# Fitting a minibinder to a DUF4926 protein

The target, a DUF4926 domain-containing protein from Mucilaginibacter: MNNEELIGQHVLVHPVLWDDPAEKNGEIGMITEADLADDVIRVKFEDQKYGFYGSDSLLVFRPSNDIYEQLKQNAGQLSAEQFKDLKNIALMLDYGKEPQLLKAMEMVRENPESLEDSMISLEDKLRNAEVRQVGR

The starting minibinder, 92 residues long: RRRRRRRRRLLFRFTLRLRGGRRLDATVTEDDDGNIVAEFHVADPDDRRDGDRVHVYIRYDPLTGRIVMASNADASFDFLLRVIREFRRLLR

The predicted pose of the binder on its target:
Amino acid sequence: MNNEELIGQHVLVHPVLWDDPAEKNGEIGMITEADLADDVIRVKFEDQKYGFYGSDSLLVFRPSNDIYEQLKQNAGQLSAEQFKDLKNIALMLDYGKEPQLLKAMEMVRENPESLEDSMISLEDKLRNAEVRQVGR
Amino acid sequence: RRRRRRRRRLLFRFTLRLRGGRRLDATVTEDDDGNIVAEFHVADPDDRRDGDRVHVYIRYDPLTGRIVMASNADASFDFLLRVIREFRRLLR
């Protein structure tokens, strides 16, 4: 994944980034500029303000297959509502376009119980993509 | 909602000079978990002609090499790249 592939993607600023000078922890924004070599990512928010983040400060969705595996492994431990939410998120990832993906991210922001099961840091996603390419 | 702040011990300070004579004061601390935290602020707190205060937060875990960065610095992507590169130089 390269700098240009990130532009236009929506991210959630980590909700526990309490020291964020832009005060956007827990907010959703869109990547407008990225330099992965130096790990600086510019994010634009709905109020037209910007924040700058390293990839570990930003959350993105897990691959849908990972969410399906969470559903299988944790089905007995999830409430019916949690199960439904995660399943809907996974379907939006498989079949949705960008507006549906943004809606899914809004659902997770408003229901933090699903956060760890559905999202990872952008840094971890980029690292996982490199591992899969190498292991080919 | 309860916010948790890290306890931090001062390691050192320095100043990064910007175009136009503006300075960023950097404060480098260590938190209770051993992370190195650098914060950059406008060097002259009495000078408010620069409409937005620049604040860059960088946390570095020396055990894993992970960096968490966040900033309110508006529209100056090249400036933030320089700050990050200077911070990495200090860690060497």
């Amino acid at each position: 994944m390269n700098n240009e592939e990130l532009i236009g993607q929506h991210v959630l600023v980590h909700p526990v980034l309490w020291d964020d000078p832009a005060e956007k922890n827990g907010e959703i924004g869109m990547i407008t500029e990225a330099d992965l070599a130096d790990d600086v990512i510019r994010v634009k928010f709905e109020d037209q303000k910007y924040g700058f983040y390293g990839s570990d400060s930003l959350l993105v969705f897990r691959p849908s297959n990972d969410i399906y595996e969470q559903l299988k492994q944790n089905a007995g431990q999830l409430s019916a509502e949690q199960f439904k939410d995660l399943k809907n998120i996974a379907l939006m990832l498989d079949y949705g376009k960008e507006p549906q993906l943004l809606k899914a991210m809004e659902m997770v922001r408003e229901n933090p119980e699903s956060l760890e099961d559905s999202m990872i840091s952008l840094e971890d996603k980029l690292r996982n993509a490199e591992v899969r390419q190498v292991g080919r | 909602r309860r916010r948790r702040r890290r306890r931090r011990r001062l390691l050192f300070r320095f100043t990064l000079r910007l175009r136009g004579g503006r300075r960023l004061d950097a404060t480098v601390t260590e938190d209770d978990d051993g992370n190195i935290v650098a914060e950059f602020h406008v060097a002259d707190p009495d000078d408010r002609r620069d409409g937005d205060r620049v604040h860059v937060y960088i946390r570095y875990d020396p055990l894993t090499g992970r960096i968490v960065m966040a900033s309110n610095a508006d529209a100056s992507f090249d400036f933030l790249l320089r700050v990050i590169r200077e911070f990495r130089r200090l860690l060497r």

The site spans the target's strand residues E33–D35, V40, R42, F52 and Y53, a loop running from H14 to A22, and the nearby D38, G54, D56 and S57. The binder faces it mainly with strands 4 and 5 and its helix.

All structures and binding effects here are computed, not measured, and may be mistaken. Each mutant is compared with the parent, the best design up to that point.

## The binder's sheet and helix

What does Y57→E/M69→L/R88→E do? On the target, strand 4's Y57 hydrogen-bonds to D19 and touches P21, strand 5's M69 rests on V40, F52 and Y53, and the helix's R88 forms a salt bridge with D38.

Prediction: The mutant underperforms badly in silico, with no reliable binding pose. Placing glutamates near the target's D19 and D38 plausibly causes repulsion, though no single substitution can be blamed.

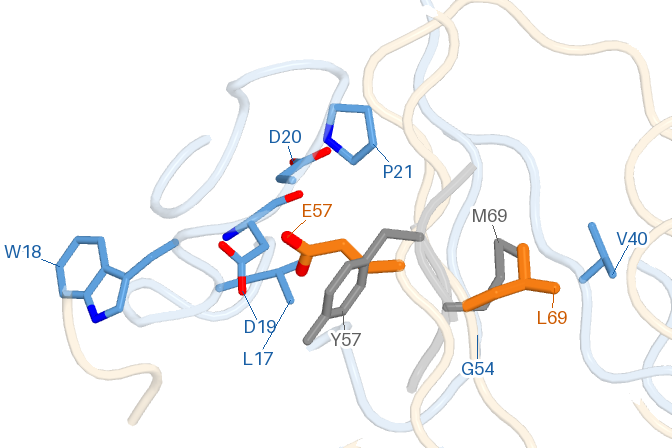
M69→L and Y57→E on the parent's pose near target D19, P21 and V40, with old side chains gray, new ones orange and target residues blue. Dashes in these pictures mark polar contacts in a single prediction; the description keeps to bonds found in a majority of the models.

How does R66→E/V68→I/A70→R/R88→I fare? Along strand 5, R66 pairs with the target's D56, V68 grazes its L17 and S57, and A70 lies against its D20 and P21. R88 still pairs with target D38.

Prediction: The set is expected to hurt, and its placement is uncertain. Removing both salt bridges could be responsible, as could crowding a long arginine against the target's loop.

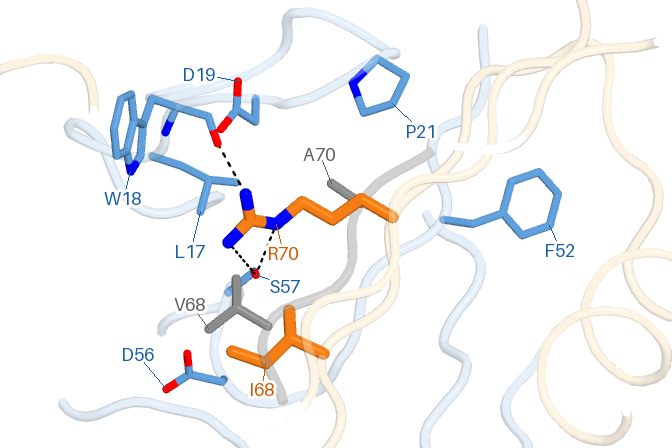
A70→R and V68→I near target L17, P21, F52 and D56.

What about R59→M/I67→F/L80→I? Neither R59 in strand 4 nor I67 in strand 5 touches the target consistently, while the helix's L80 leans on target F52.

Prediction: The calculation favors this mutant, and it becomes the parent. On the target, M59 meets W18, F67 brushes D56, and I80 reaches V40 as well as F52. Added nonpolar contact may explain the gain, but the three substitutions share the credit.

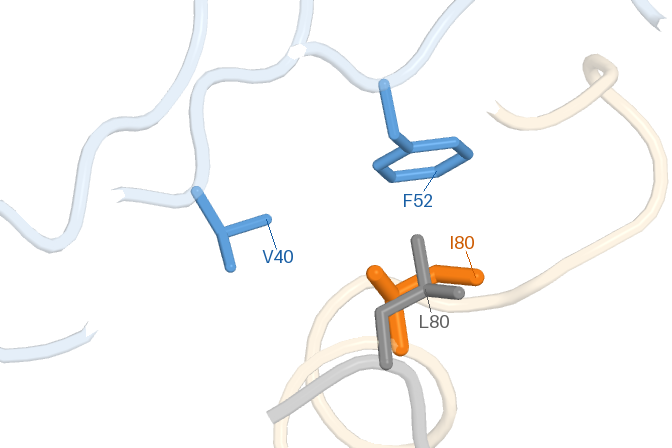
L80→I beside target V40 and F52.

Next, what follows from R6→L/S71→L/F77→G? R6, in a binder loop, touches the target's W18, and strand 5's S71 makes a backbone hydrogen bond with its F52. The helix's F77 nestles among target E33, A34, D35, V40, R42 and F52.

Prediction: This is computed to be strongly unfavorable, and no dependable pose emerges. Glycine removes a broadly engaged ring and tends to destabilize helices, making it a likely but unproven culprit.

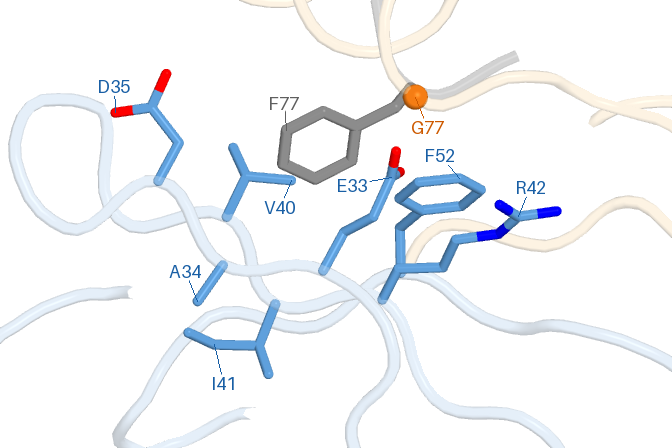
F77→G amid target E33, D35, V40, R42 and F52.

What does R66→L do alone? In this parent's model, R66 forms a salt bridge with the target's E123 and sits near its like-charged R127.

Prediction: It is disfavored by the calculation. L66 only skims target D56, the binder shifts, and the salt bridge from binder R8 to target D19 disappears. In this pose, leucine seems to offer little in exchange for the lost charge pairing.

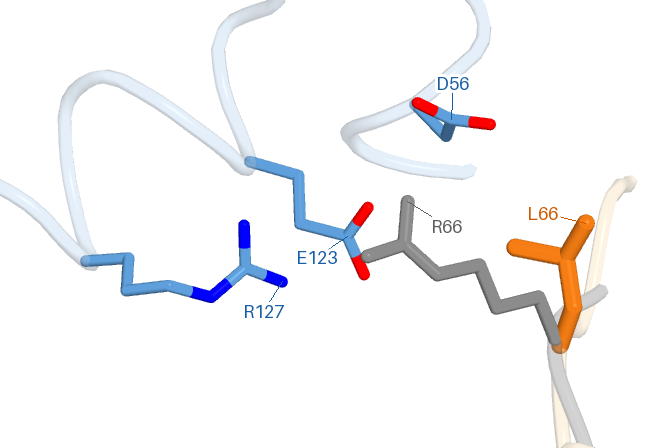
R66→L with target D56, E123 and R127.

How does F77→Y compare? It adds a hydroxyl to the ring that sits between the target's E33–D35 stretch and its V40, R42 and F52.

Prediction: The substitution is predicted to be harmful. Y77 hydrogen-bonds to the backbone of target D35 and V40, but no longer packs against A34, D35 or V40, and the pose moves. The new bonds apparently do not repay the lost close fit.

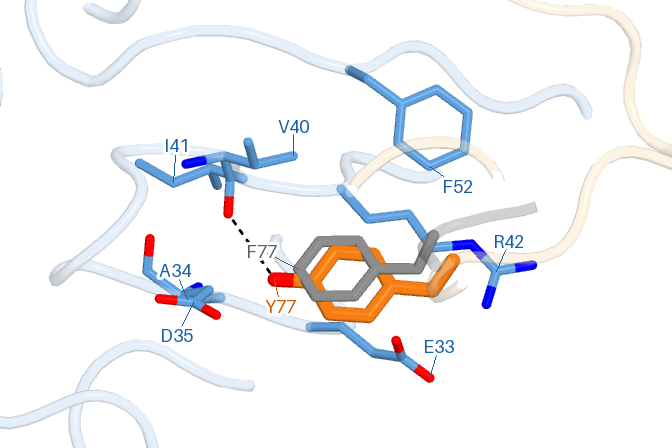
F77→Y among target D35, V40, R42 and F52.

## Strand 5 and the neighboring helix face

What happens with V68→A? In the parent, this strand 5 valine rests against the target's W18.

Prediction: The mutant outperforms the parent in silico and takes its place. The binder resettles, with A68 against target D20 and Y53, while binder M59, R66 and F67 pick up target P21, D56 and Y53, respectively. The smaller side chain probably lets the strand sit closer.

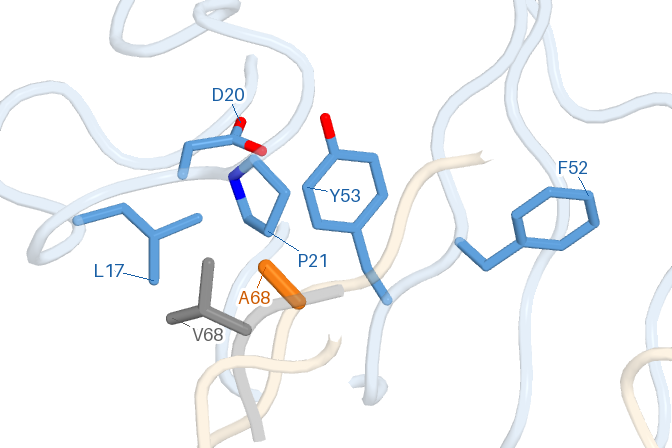
V68→A near target D20, F52 and Y53, with the old binder laid onto the new pose.

How does A68→H/I80→A/R85→N turn out? A68 touches the target's D20 and Y53. In the helix, I80 contacts target F52 and R85 forms a salt bridge with target D38.

Prediction: The combination is computed to be unfavorable. H68 retains only the Y53 contact, A80 still touches F52, and N85 offers D38 a neutral hydrogen bond. Binder M59 also leaves target P21. Bulk at 68, a smaller residue at 80 and the lost charge could each contribute.

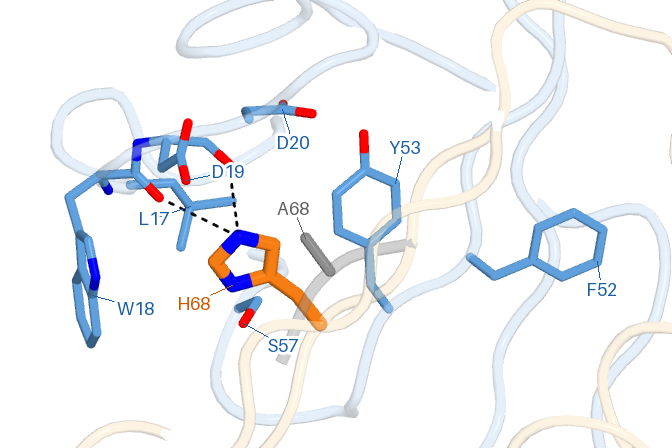
A68→H near target L17, D20 and Y53.

And A68→L by itself? It puts a larger nonpolar group where alanine meets the target's D20 and Y53.

Prediction: Leucine is expected to hurt. It contacts target H14, L17 and D56 instead, and the pose shifts, taking binder F67 off target Y53 and G54. Since alanine also beats valine, limited room is a reasonable inference.

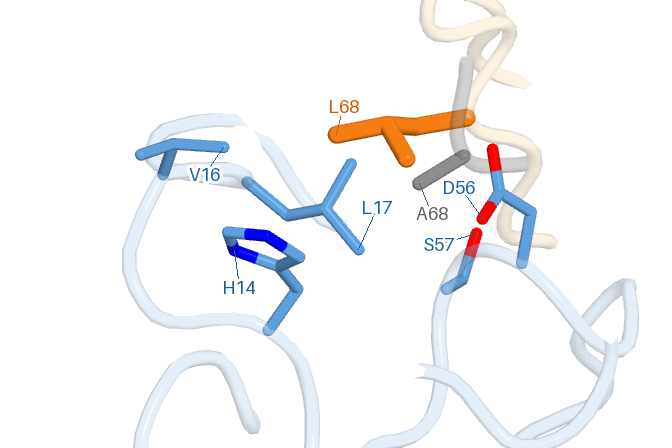
A68→L near target H14, L17 and D56, with the old binder laid onto the new pose.

What is the effect of F67→L? This strand 5 ring now lies against the target's V40, Y53 and G54, and the residue hydrogen-bonds with target S57 through the backbone.

Prediction: The mutant underperforms in silico. L67 keeps the S57 bond and makes a backbone bond with G54, but the packing is gone, and binder A68 loses target D20. Leucine probably cannot cover the surface that the flat ring does.

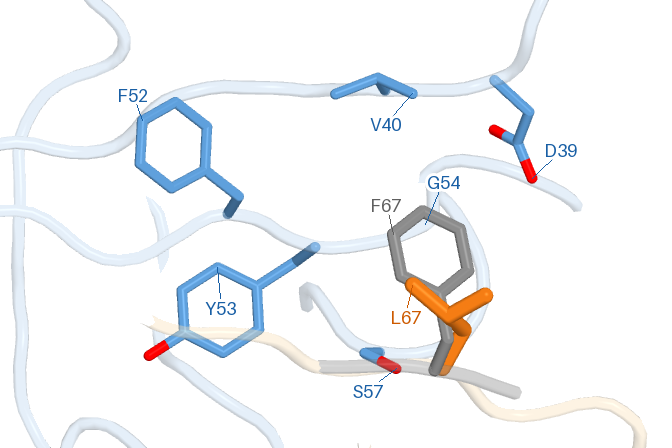
F67→L beside target V40, Y53, G54 and S57.

Where does L81→F lead? On the helix, L81 fits against the target's D35 and V40.

Prediction: It is strongly disfavored by the calculation, which finds no trustworthy pose. The rigid ring may be too large for this spot, close to where binder F77 also meets V40.

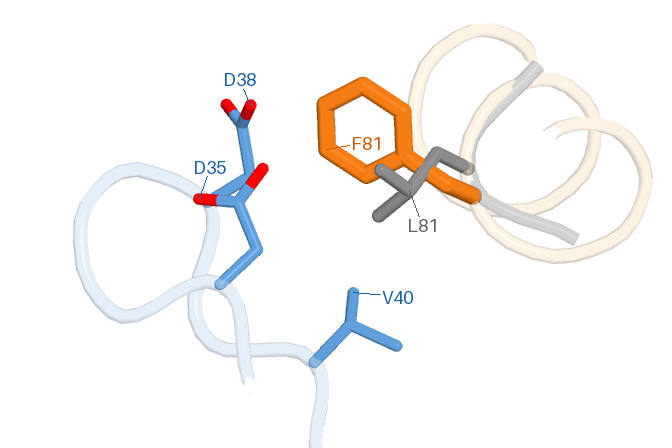
L81→F next to target D35, D38 and V40.

## The rim and the core

What does L90→N change? L90 lies near the end of the binder's helix and has no lasting contact with the target.

Prediction: The substitution is predicted to be helpful and is carried forward. N90 also stays clear of the target, although binder N35 gains a hydrogen bond to target D19. The contacts at position 90 do not explain the result.

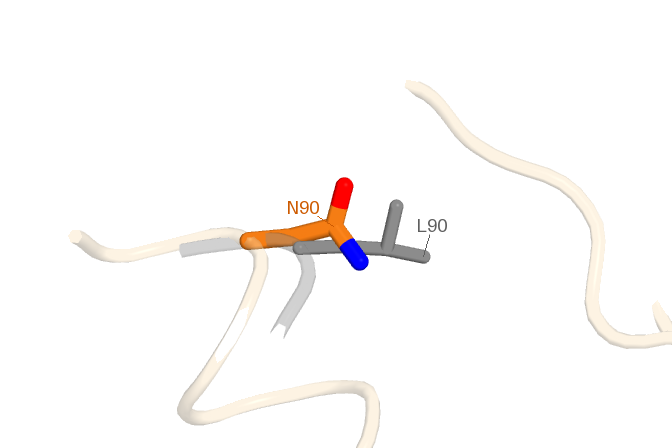
L90→N, with no target residue close enough to draw.

What about V37→H/I58→V/R66→L/A75→V? V37 in strand 3 and A75 in a loop make no regular target contact, and strand 4's I58 grazes target P21. R66 now touches the target's H14, L17 and D56, with a hydrogen bond to H14 and a salt bridge to D56.

Prediction: The set is computed to be favorable, giving a new parent. On the target, H37 rests on D19, L66 lies against L17 and D56, and V58 and V75 just reach P21 and R42, respectively. R66→L was disfavored alone in an earlier parent, so either the altered pose suits leucine better or the other substitutions offset its cost.

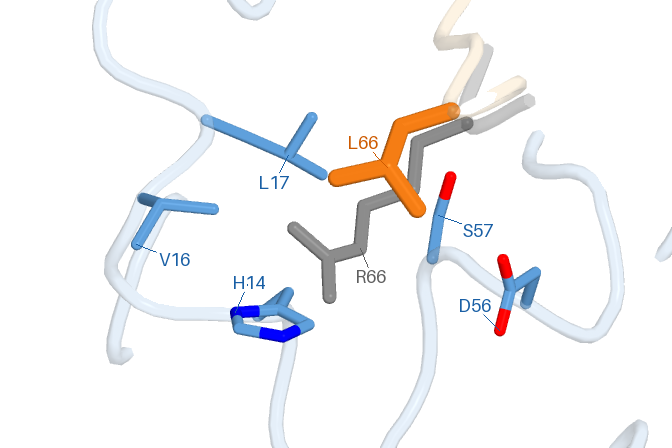
R66→L near target H14, L17 and D56.

How does N35→V fare? N35, in the binder's strand 3, hydrogen-bonds to the target's D19.

Prediction: It is predicted to be harmless, with no clear gain, so the parent stays. V35 only brushes D19, while binder M59 gains contact with target L17. The hydrogen bond appears dispensable, perhaps because water can take its place.

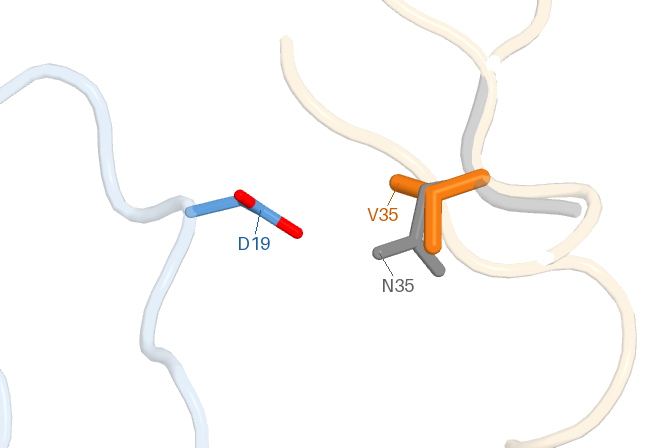
N35→V beside target D19.

What comes of R1→S? R1 begins the binder's arginine-rich tail and has no persistent target contact.

Prediction: The calculation finds little difference, and the parent is kept. S1 does not engage the target either, consistent with a position outside the interface.

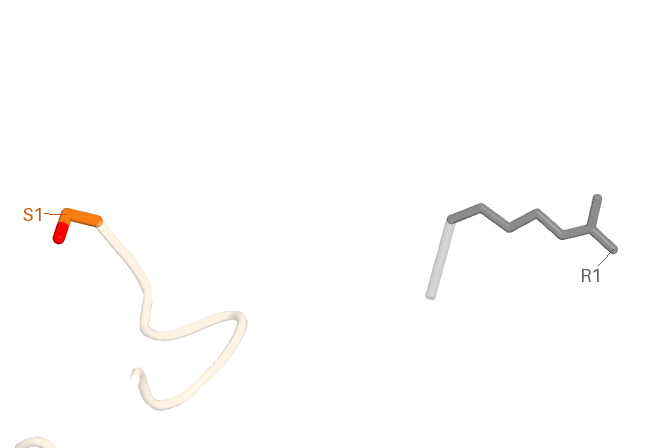
R1→S with the old binder laid onto the new pose and no target residue near enough to draw.

What does F67→V/M69→L/F77→R do? F67 covers the target's V40, Y53 and G54, and M69 pairs backbone to backbone with its F52. F77 sits among target E33–D35, V40, R42 and F52.

Prediction: The mutant is expected to hurt severely, and it has no convincing pose. Losing both rings while bringing a positive charge near target R42 is a plausible cause, though the effects cannot be separated.

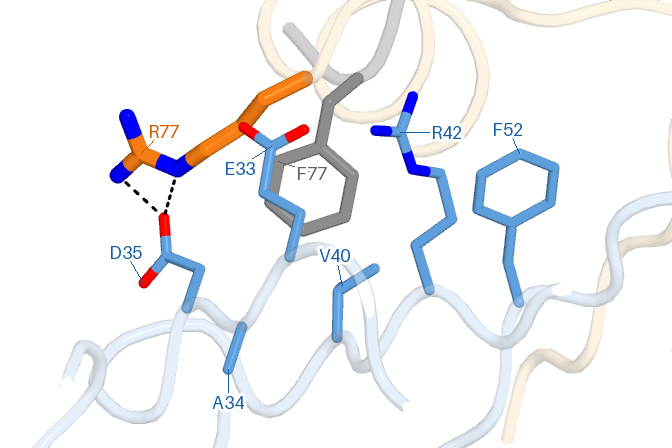
F77→R among target E33, D35, V40, R42 and F52.

## What this target asks of a binder

The best design carries V37→H/I58→V/R59→M/R66→L/I67→F/V68→A/A75→V/L80→I/L90→N. It far outperforms the start in silico, and its interface is modelled with confidence.

Its sequence: RRRRRRRRRLLFRFTLRLRGGRRLDATVTEDDDGNIHAEFHVADPDDRRDGDRVHVYVMYDPLTGLFAMASNADVSFDFILRVIREFRRNLR

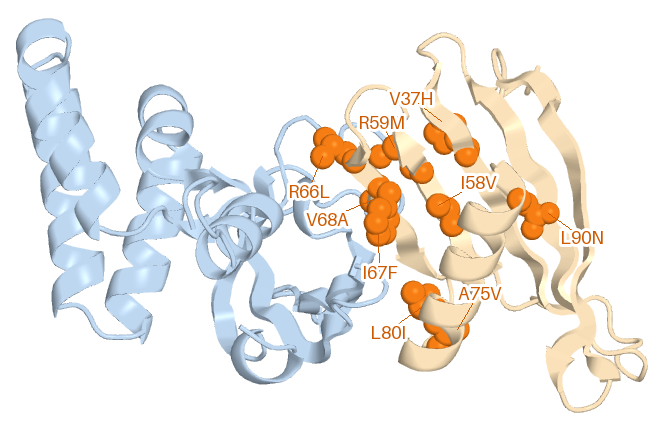
The final complex, with the target pale blue, the binder pale orange and side chains that differ from the start as orange spheres.

The predictions favor nonpolar packing around the target's V40, F52 and Y53. Single substitutions give the clearest guidance: phenylalanine at binder positions 67 and 77, a small alanine at 68, and leucine at 81. Binder I80 adds contact with target F52, and M69 pairs with that residue's backbone.

Around this core, binder H37, Y57, M59 and A70 meet the target's D19–A22 stretch, while R85 and R88 engage its D38. These choices are less certain, since they were changed only in groups. The preference at binder position 66 may depend on its context, and positions 1 and 35 tolerate the replacements tried.

The calculations argue against extra bulk at binder positions 68 and 81, a hydroxyl on the ring at 77, and giving up either central phenylalanine. More tentatively, they disfavor acidic side chains facing the target's D19, D38 and D56.